The target was phosphomevalonate dehydratase from unclassified Theionarchaea.

Target sequence: MKVEGKEVLVGKAEGIAVVTEQPVNFLAAYSRNLALPWKTGRISDNRHELYGEDLRTAILVMPCCSGSTGGGVFLLEAIRKGIAPRGIVTAEVDTLLVSGAVLAEMWLEERRLPPIVECPDILSCVSTGDWIKIERECIEICSSTGD

Starting binder sequence: GLEELVKYVKELIEAQEKGDWEGIRSSLYKIRDAYEENKEELAPEFAKEEEKLSKEDPEFKAFMKSKVPYSNFGYMVVAHPERLEKFLEKIENQ

Structure prediction before any mutation:
């Protein structure tokens, strides 16, 4: 199954989908981990259903960011440290996240950039465990159904 | 100059209000270049503004404590562009 979105950050990745319907606060998810002398991709927001999940090998599928003025910048720092998700598909994006993605593009090596794509219908298309391939605006979904 | 930097920050604010992704991208690249041209002039006053913001914005304070800081200016551009515009206008009019 193939769907198209709108590129927020240009990139290419594939991996297992981790799907959440709960908005993600990237400050809460990563600020604690960014302060550590060692790397962990485990979500540190203890109020989020993904708490403790390590997303470094996953494609994160989410509805939107929760309201944080610095959220896009904390995602940028997680990318720089190598603890961010392998890719992100979000149903909705705000302009603060767009701004953070542009900063990542300006300051980081192109090969380090995970794709970030806005796709309004994505939550109706993907289940946790599906294989997702992202190449620019194109999202390919391979279901993990037992049929 | 500072006049160009102020202009580009105003462009960013307008693009963010309109949801204009291409305008956001364009203005941020211009801001980077104009900031680098004026960085040494701005440094003392900007350090004072960073300290003030760290007392007002807990997210910025957390950002400053990260082990991998890269640009407090970049944070302020994205998260507080109106504050930055007013700061720059004040310095320009000195």
């Amino acid at each position: 199954m193939k769907v198209e979105g709108k590129e927020v950050l240009v990139g290419k990745a594939e991996g297992i989908a981790v799907v959440t319907e709960q908005p993600v606060n990237f400050l809460a998810a990563y600020s604690r981990n960014l302060a550590l002398p060692w790397k962990t991709g485990r979500i540190s927001d203890n109020r989020h259903e993904l708490y403790g999940e390590d997303l470094r090998t996953a494609i994160l599928v989410m509805p939107c960011c929760s309201g944080s003025t610095g959220g896009g910048v904390f995602l940028l720092e997680a990318i720089r440290k190598g603890i961010a998700p392998r890719g992100i598909v979000t149903a909705e994006v705000d302009t603060l996240l767009v701004s953070g993605a542009v900063l990542a593009e300006m300051w980081l090596e192109e090969r380090r950039l995970p794709p970030i794509v806005e796709c309004p219908d994505i939550l109706s298309c993907v289940s946790t465990g599906d294989w997702i391939k992202i190449e620019r605006e194109c999202i390919e979904i391979c279901s993990s159904t037992g049929d | 100059g500072l006049e160009e930097l102020v202009k580009y920050v105003k462009e960013l604010i307008e693009a963010q209000e309109k949801g204009d992704w291409e305008g956001i991208r364009s203005s941020l690249y211009k801001i980077r270049d104009a900031y680098e041209e004026n960085k040494e002039e701005l440094a003392p006053e900007f350090a004072k503004e960073e300290e003030k913001l760290s007392k007002e914005d807990p997210e910025f304070k957390a950002f400053m404590k990260s082990k991998v800081p890269y640009s407090n200016f970049g944070y302020m551009v994205v998260a507080h562009p109106e504050r930055l515009e007013k700061f720059l206008e004040k310095i320009e009019n000195q």

Every structure and outcome described here reflects a model's prediction, not an experimental result.

In the A62E variant, the predicted interaction with the target was preserved. Alanine 62, in the binder's third helix, only grazed target F74, and the longer glutamate merely brushed F74 and S31. The new charge appeared to find no partner, and the starting design was retained.

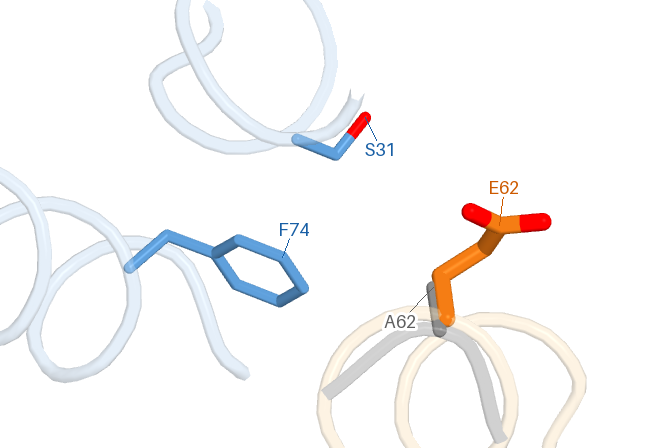
A62E near target S31 and F74, with the old side chain in gray, the new one in orange and target residues in blue. Dashes in these pictures mark polar contacts in a single prediction; the text goes by what most predictions agree on, which may be fewer bonds.

Q16I+Y70W was predicted to weaken affinity. In the first helix, Q16 had rested against target T95 and hydrogen-bonded to S99, whereas isoleucine, which has no polar group, only skimmed T95. In the fourth helix, tryptophan kept Y70's contact with target W107 but exchanged L76 and R80 for L103. Binder E59 also lost its hydrogen bond to target S68. The missing polar interactions may explain the decline, and neither mutation was kept.

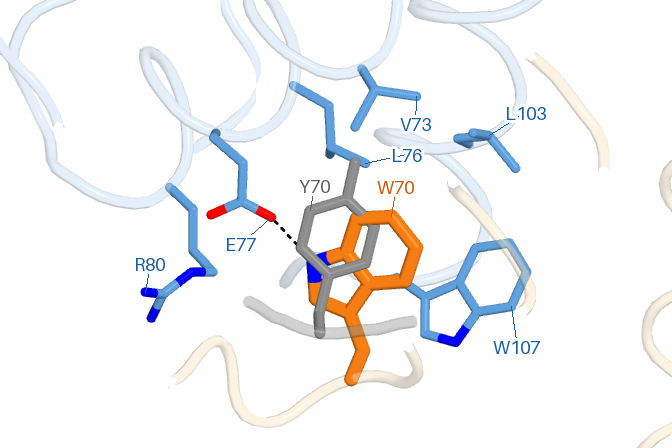
Y70W amid target L76, E77, R80, L103 and W107.

With W21F+Y70R in place, predicted binding was stronger than for the starting design. In the second helix, the smaller phenylalanine gave up W21's contacts with target K6, V8 and E118, kept V93 and V98, and added D94 and T95. R70 left the tyrosine's partners to lie against the oppositely charged target E77, while binder S66 and V68 reached target L34 and K81, respectively. Either a better-seated ring or the charge match could have helped. This variant became the best design so far.

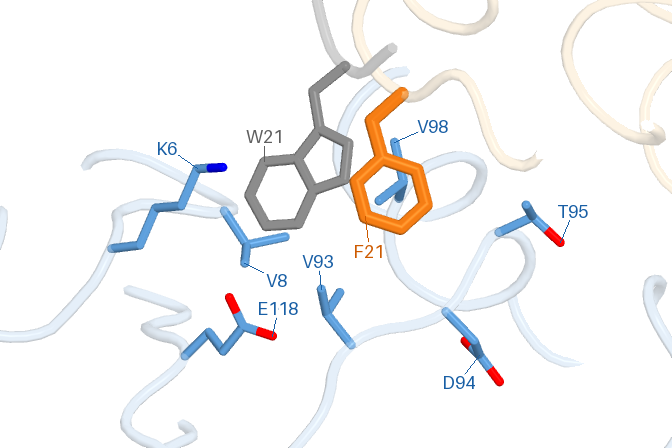
W21F with target K6, V8, V93, D94, T95, V98 and E118.

Set against that design, E59L+S66Q was a weaker binder in the prediction. Both third-helix positions kept their partners, target L27 for residue 59 and L34 for residue 66. Elsewhere, binder R70 gained target W107 and binder V68 lost target K81. These small shifts did not clearly explain the result, and the pair was discarded.

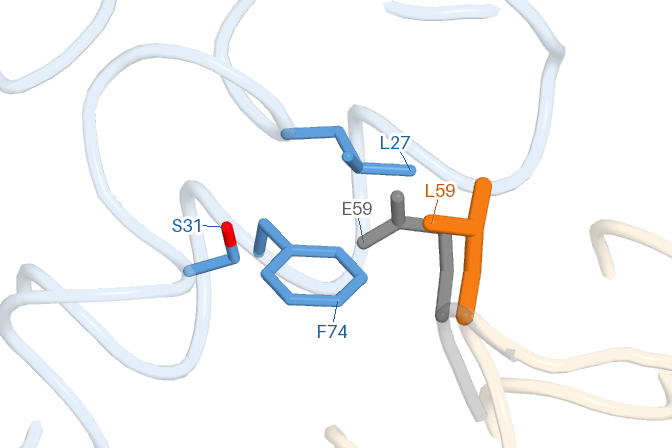
E59L near target L27, S31 and F74.

The Y29W+Y75T variant was predicted to bind far worse and was also dropped. Y29, in the second helix, had lain across target V102 and M106 and hydrogen-bonded to E105. Tryptophan still touched E105 and M106 but lost both V102 and the hydrogen bond. In the fourth helix, the short threonine hardly reached target V73, which Y75 had covered. Binder R70 also came near the like-charged target R80, and binder V68 lost target K81. Either tyrosine might have accounted for the loss.

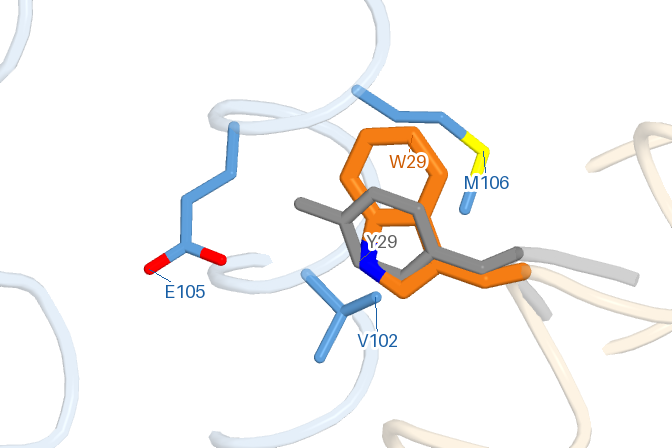
Y29W beside target V102, E105 and M106.

In silico, the S66L variant's affinity improved over the best design so far. Leucine kept the serine's contact with target L34 and extended to E77, and its larger nonpolar surface probably suited L34 better than a hydroxyl did. Binder S71 gained a hydrogen bond to target E77 and binder R70 met target W107, although binder V68 lost target K81. S66L was carried forward.

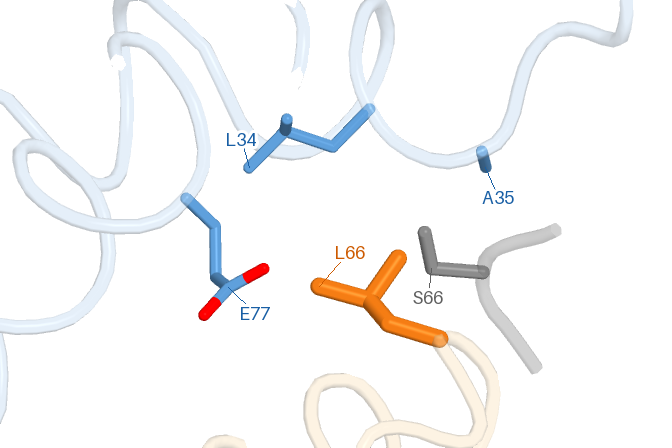
S66L beside target L34, A35 and E77.

In the R32F+V78I variant, the modelled interaction was weakened. Phenylalanine, in the second helix, added target L103 and W107 to R32's contact with M106. Isoleucine, in the fourth, added target V73 and L103 to V78's contact with S99. More contact thus brought no benefit, perhaps because the larger nonpolar groups crowded the interface. Both mutations were set aside.

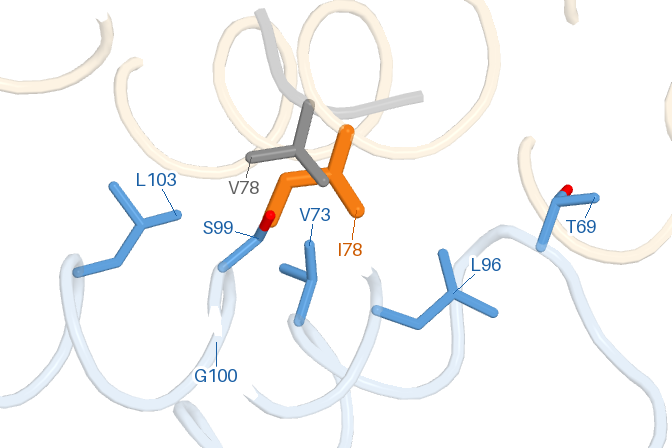
V78I among target residues including V73, S99 and L103.

E4D left predicted affinity essentially as it was and was not adopted. Neither acidic side chain at this first-helix position made lasting contact with the target, so shortening it presumably mattered little.

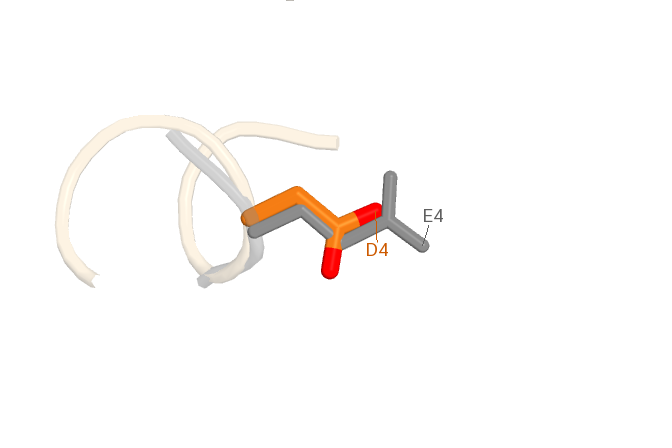
E4D, with no target residue close enough to be drawn.

With R70Q in place, computed binding was about the same as for the best design so far. Glutamine preserved the contact with target W107 and removed the positive charge near target R80. Since this brought no clear gain, any repulsion was probably mild or offset by other effects. Arginine stayed for the next variant.

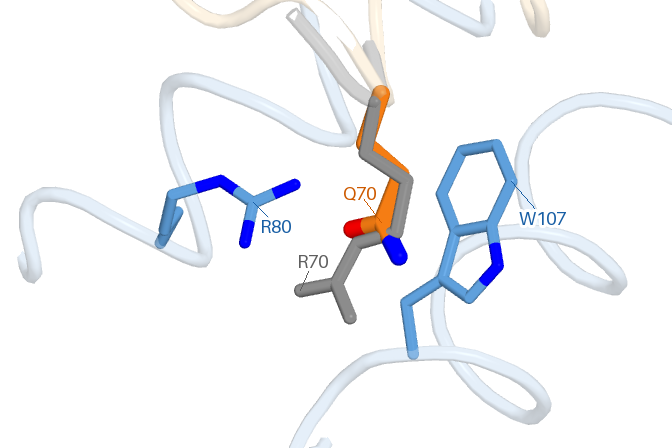
R70Q with target R80 and W107.

R70K+A79I, set against the best design so far, was predicted to be a far weaker binder. Lysine lost target W107 and found no stable partner. Isoleucine 79, also in the fourth helix, only skimmed target T69 and G70, as alanine had. Binder E59, L66 and V68 gained contacts, but binder F63 lost target E77, S71 lost its hydrogen bond to that residue, and Y75 lost target G70. The spread of changes suggested that the binder had shifted, possibly to accommodate the isoleucine. The pair was rejected.

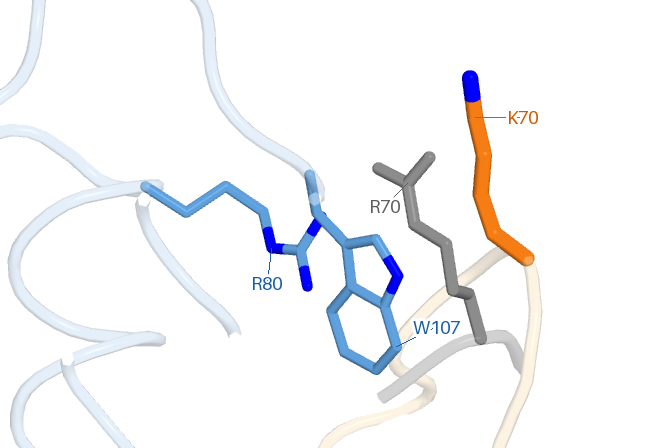
R70K with target R80 and W107.

The L12Y+R70I variant was predicted to bind better. L12, in the first helix, had made no lasting target contact, but the longer tyrosine reached target S99 with a hydrogen bond. Isoleucine offered target W107 a nonpolar partner and placed no charge near R80. Binder I24 gained target S99, L28 gained L103, and Y75 traded G70 for F74. Given the neutral result of R70Q, charge removal alone seemed an unlikely cause, but the two mutations could not be credited separately. Both entered the best design so far.

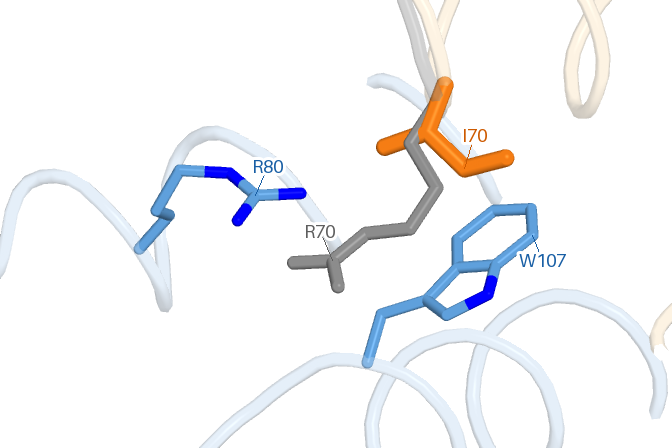
R70I with target R80 and W107.

In silico, the R32A variant's affinity was on par with that design. Alanine still touched target M106, suggesting that arginine's long, charged end contributed little. R32 was nevertheless retained.

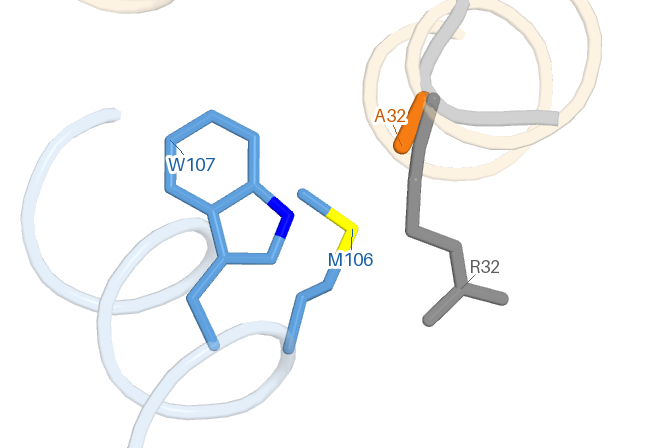
R32A beside target M106 and W107.

In the Y29K+A79S variant, the predicted interaction was greatly weakened. Lysine kept only target M106, losing V102 and forming no bond to E105 despite its complementary charge. Serine, like alanine, just grazed target T69 and G70. A new hydrogen bond from binder R25 to the backbone of target V8 did not compensate. Loss of the tyrosine was the likelier cause, and neither mutation was kept.

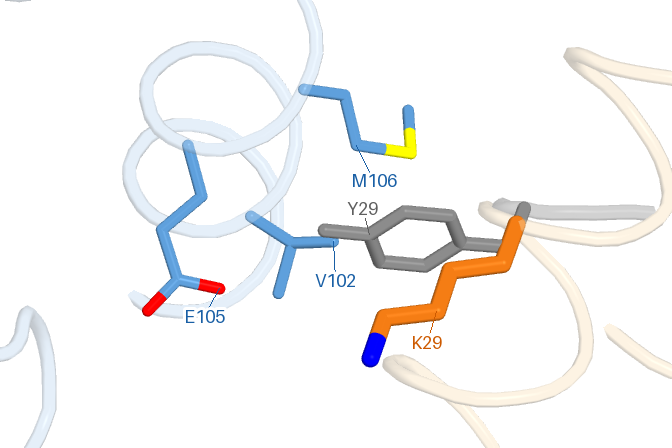
Y29K beside target V102, E105 and M106.

I24T+Y29H was predicted to weaken affinity sharply. I24, in the second helix, had spanned target T95, V98 and S99, but the smaller, more polar threonine held only S99. Histidine kept target M106 while losing V102 and the hydrogen bond to E105. Binder Q16 gained target T95, and binder L28 lost target L103. This pair was discarded too.

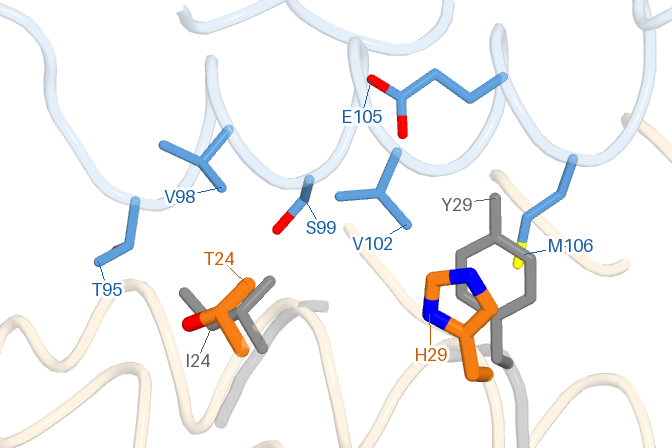
I24T and Y29H with target T95, V98, S99, V102, E105 and M106.

With Y29H alone in place, predicted binding was far weaker than for the best design so far. Histidine again touched only target M106, showing that this mutation sufficed for a large loss without I24T. Tryptophan, lysine and histidine had all forfeited target V102 and the hydrogen bond to E105. Tyrosine, which was retained, apparently had the right shape to cover the nonpolar patch while placing its hydroxyl at the carboxylate.

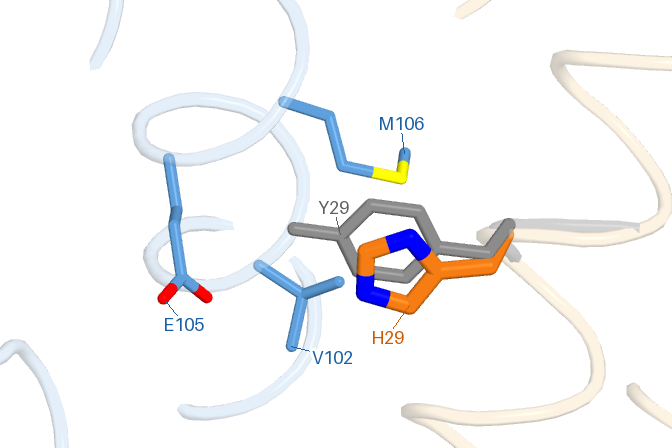
Y29H beside target V102, E105 and M106.

The G19Q+Y75W variant, set against the best design so far, was a weaker predicted binder and was not kept. Glutamine, in a binder loop, settled against target T95, which glycine had scarcely reached. Tryptophan added target G70 to Y75's contacts with V73 and F74. Binder F73 gained target W107, while binder L28 lost target L103. The contacts gave no clear explanation, although replacing a flexible loop glycine or enlarging the ring might have introduced strain.

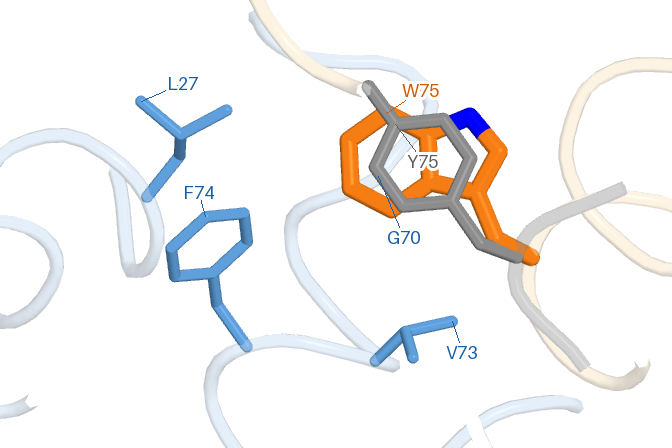
Y75W with target L27, G70, V73 and F74.

The best design overall carried L12Y+W21F+S66L+Y70I. It was predicted to bind far better than the starting design, and its interface was modelled with confidence.

Final binder sequence: GLEELVKYVKEYIEAQEKGDFEGIRSSLYKIRDAYEENKEELAPEFAKEEEKLSKEDPEFKAFMKLKVPISNFGYMVVAHPERLEKFLEKIENQ

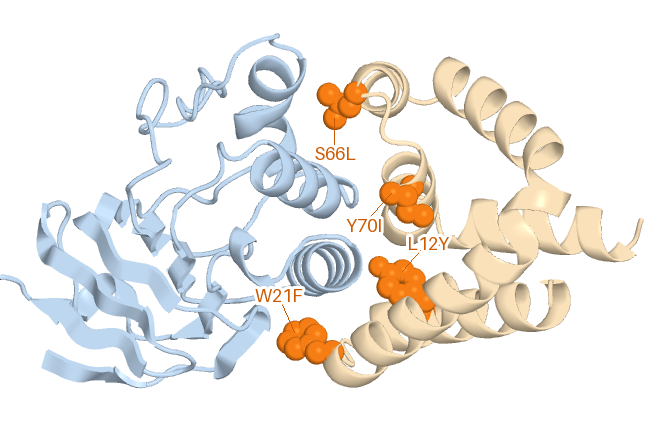
The final complex, with the target in pale blue, the binder in pale orange and the side chains that differ from the start as orange spheres.

For this target, the predictions favored well-fitted nonpolar side chains supported by selected polar bonds. The clearest preference was for tyrosine at binder position 29, covering target V102 and M106 and hydrogen-bonding to E105, which also formed a salt bridge with binder R25. Binder F21, I24 and L28 supplied aromatic and aliphatic cover along the target surface from V93 to L103, and Y12 added a hydrogen bond to S99. Binder F63, Y75 and V78 gathered around target V73, and S71 hydrogen-bonded to target E77 and R80. Leucine at binder position 66, against target L34 and E77, was the only mutation predicted to help on its own. Position 70 accepted isoleucine, glutamine or arginine against target W107, while positions 4, 32 and 62 tolerated the single changes tried.

Above all, the predictions argued against replacing binder Y29. Less certainly, because these mutations came in pairs, they disfavored replacing Y75, placing lysine or tryptophan at position 70, and adding bulk at positions 32, 78 or 79, even where it created new contacts.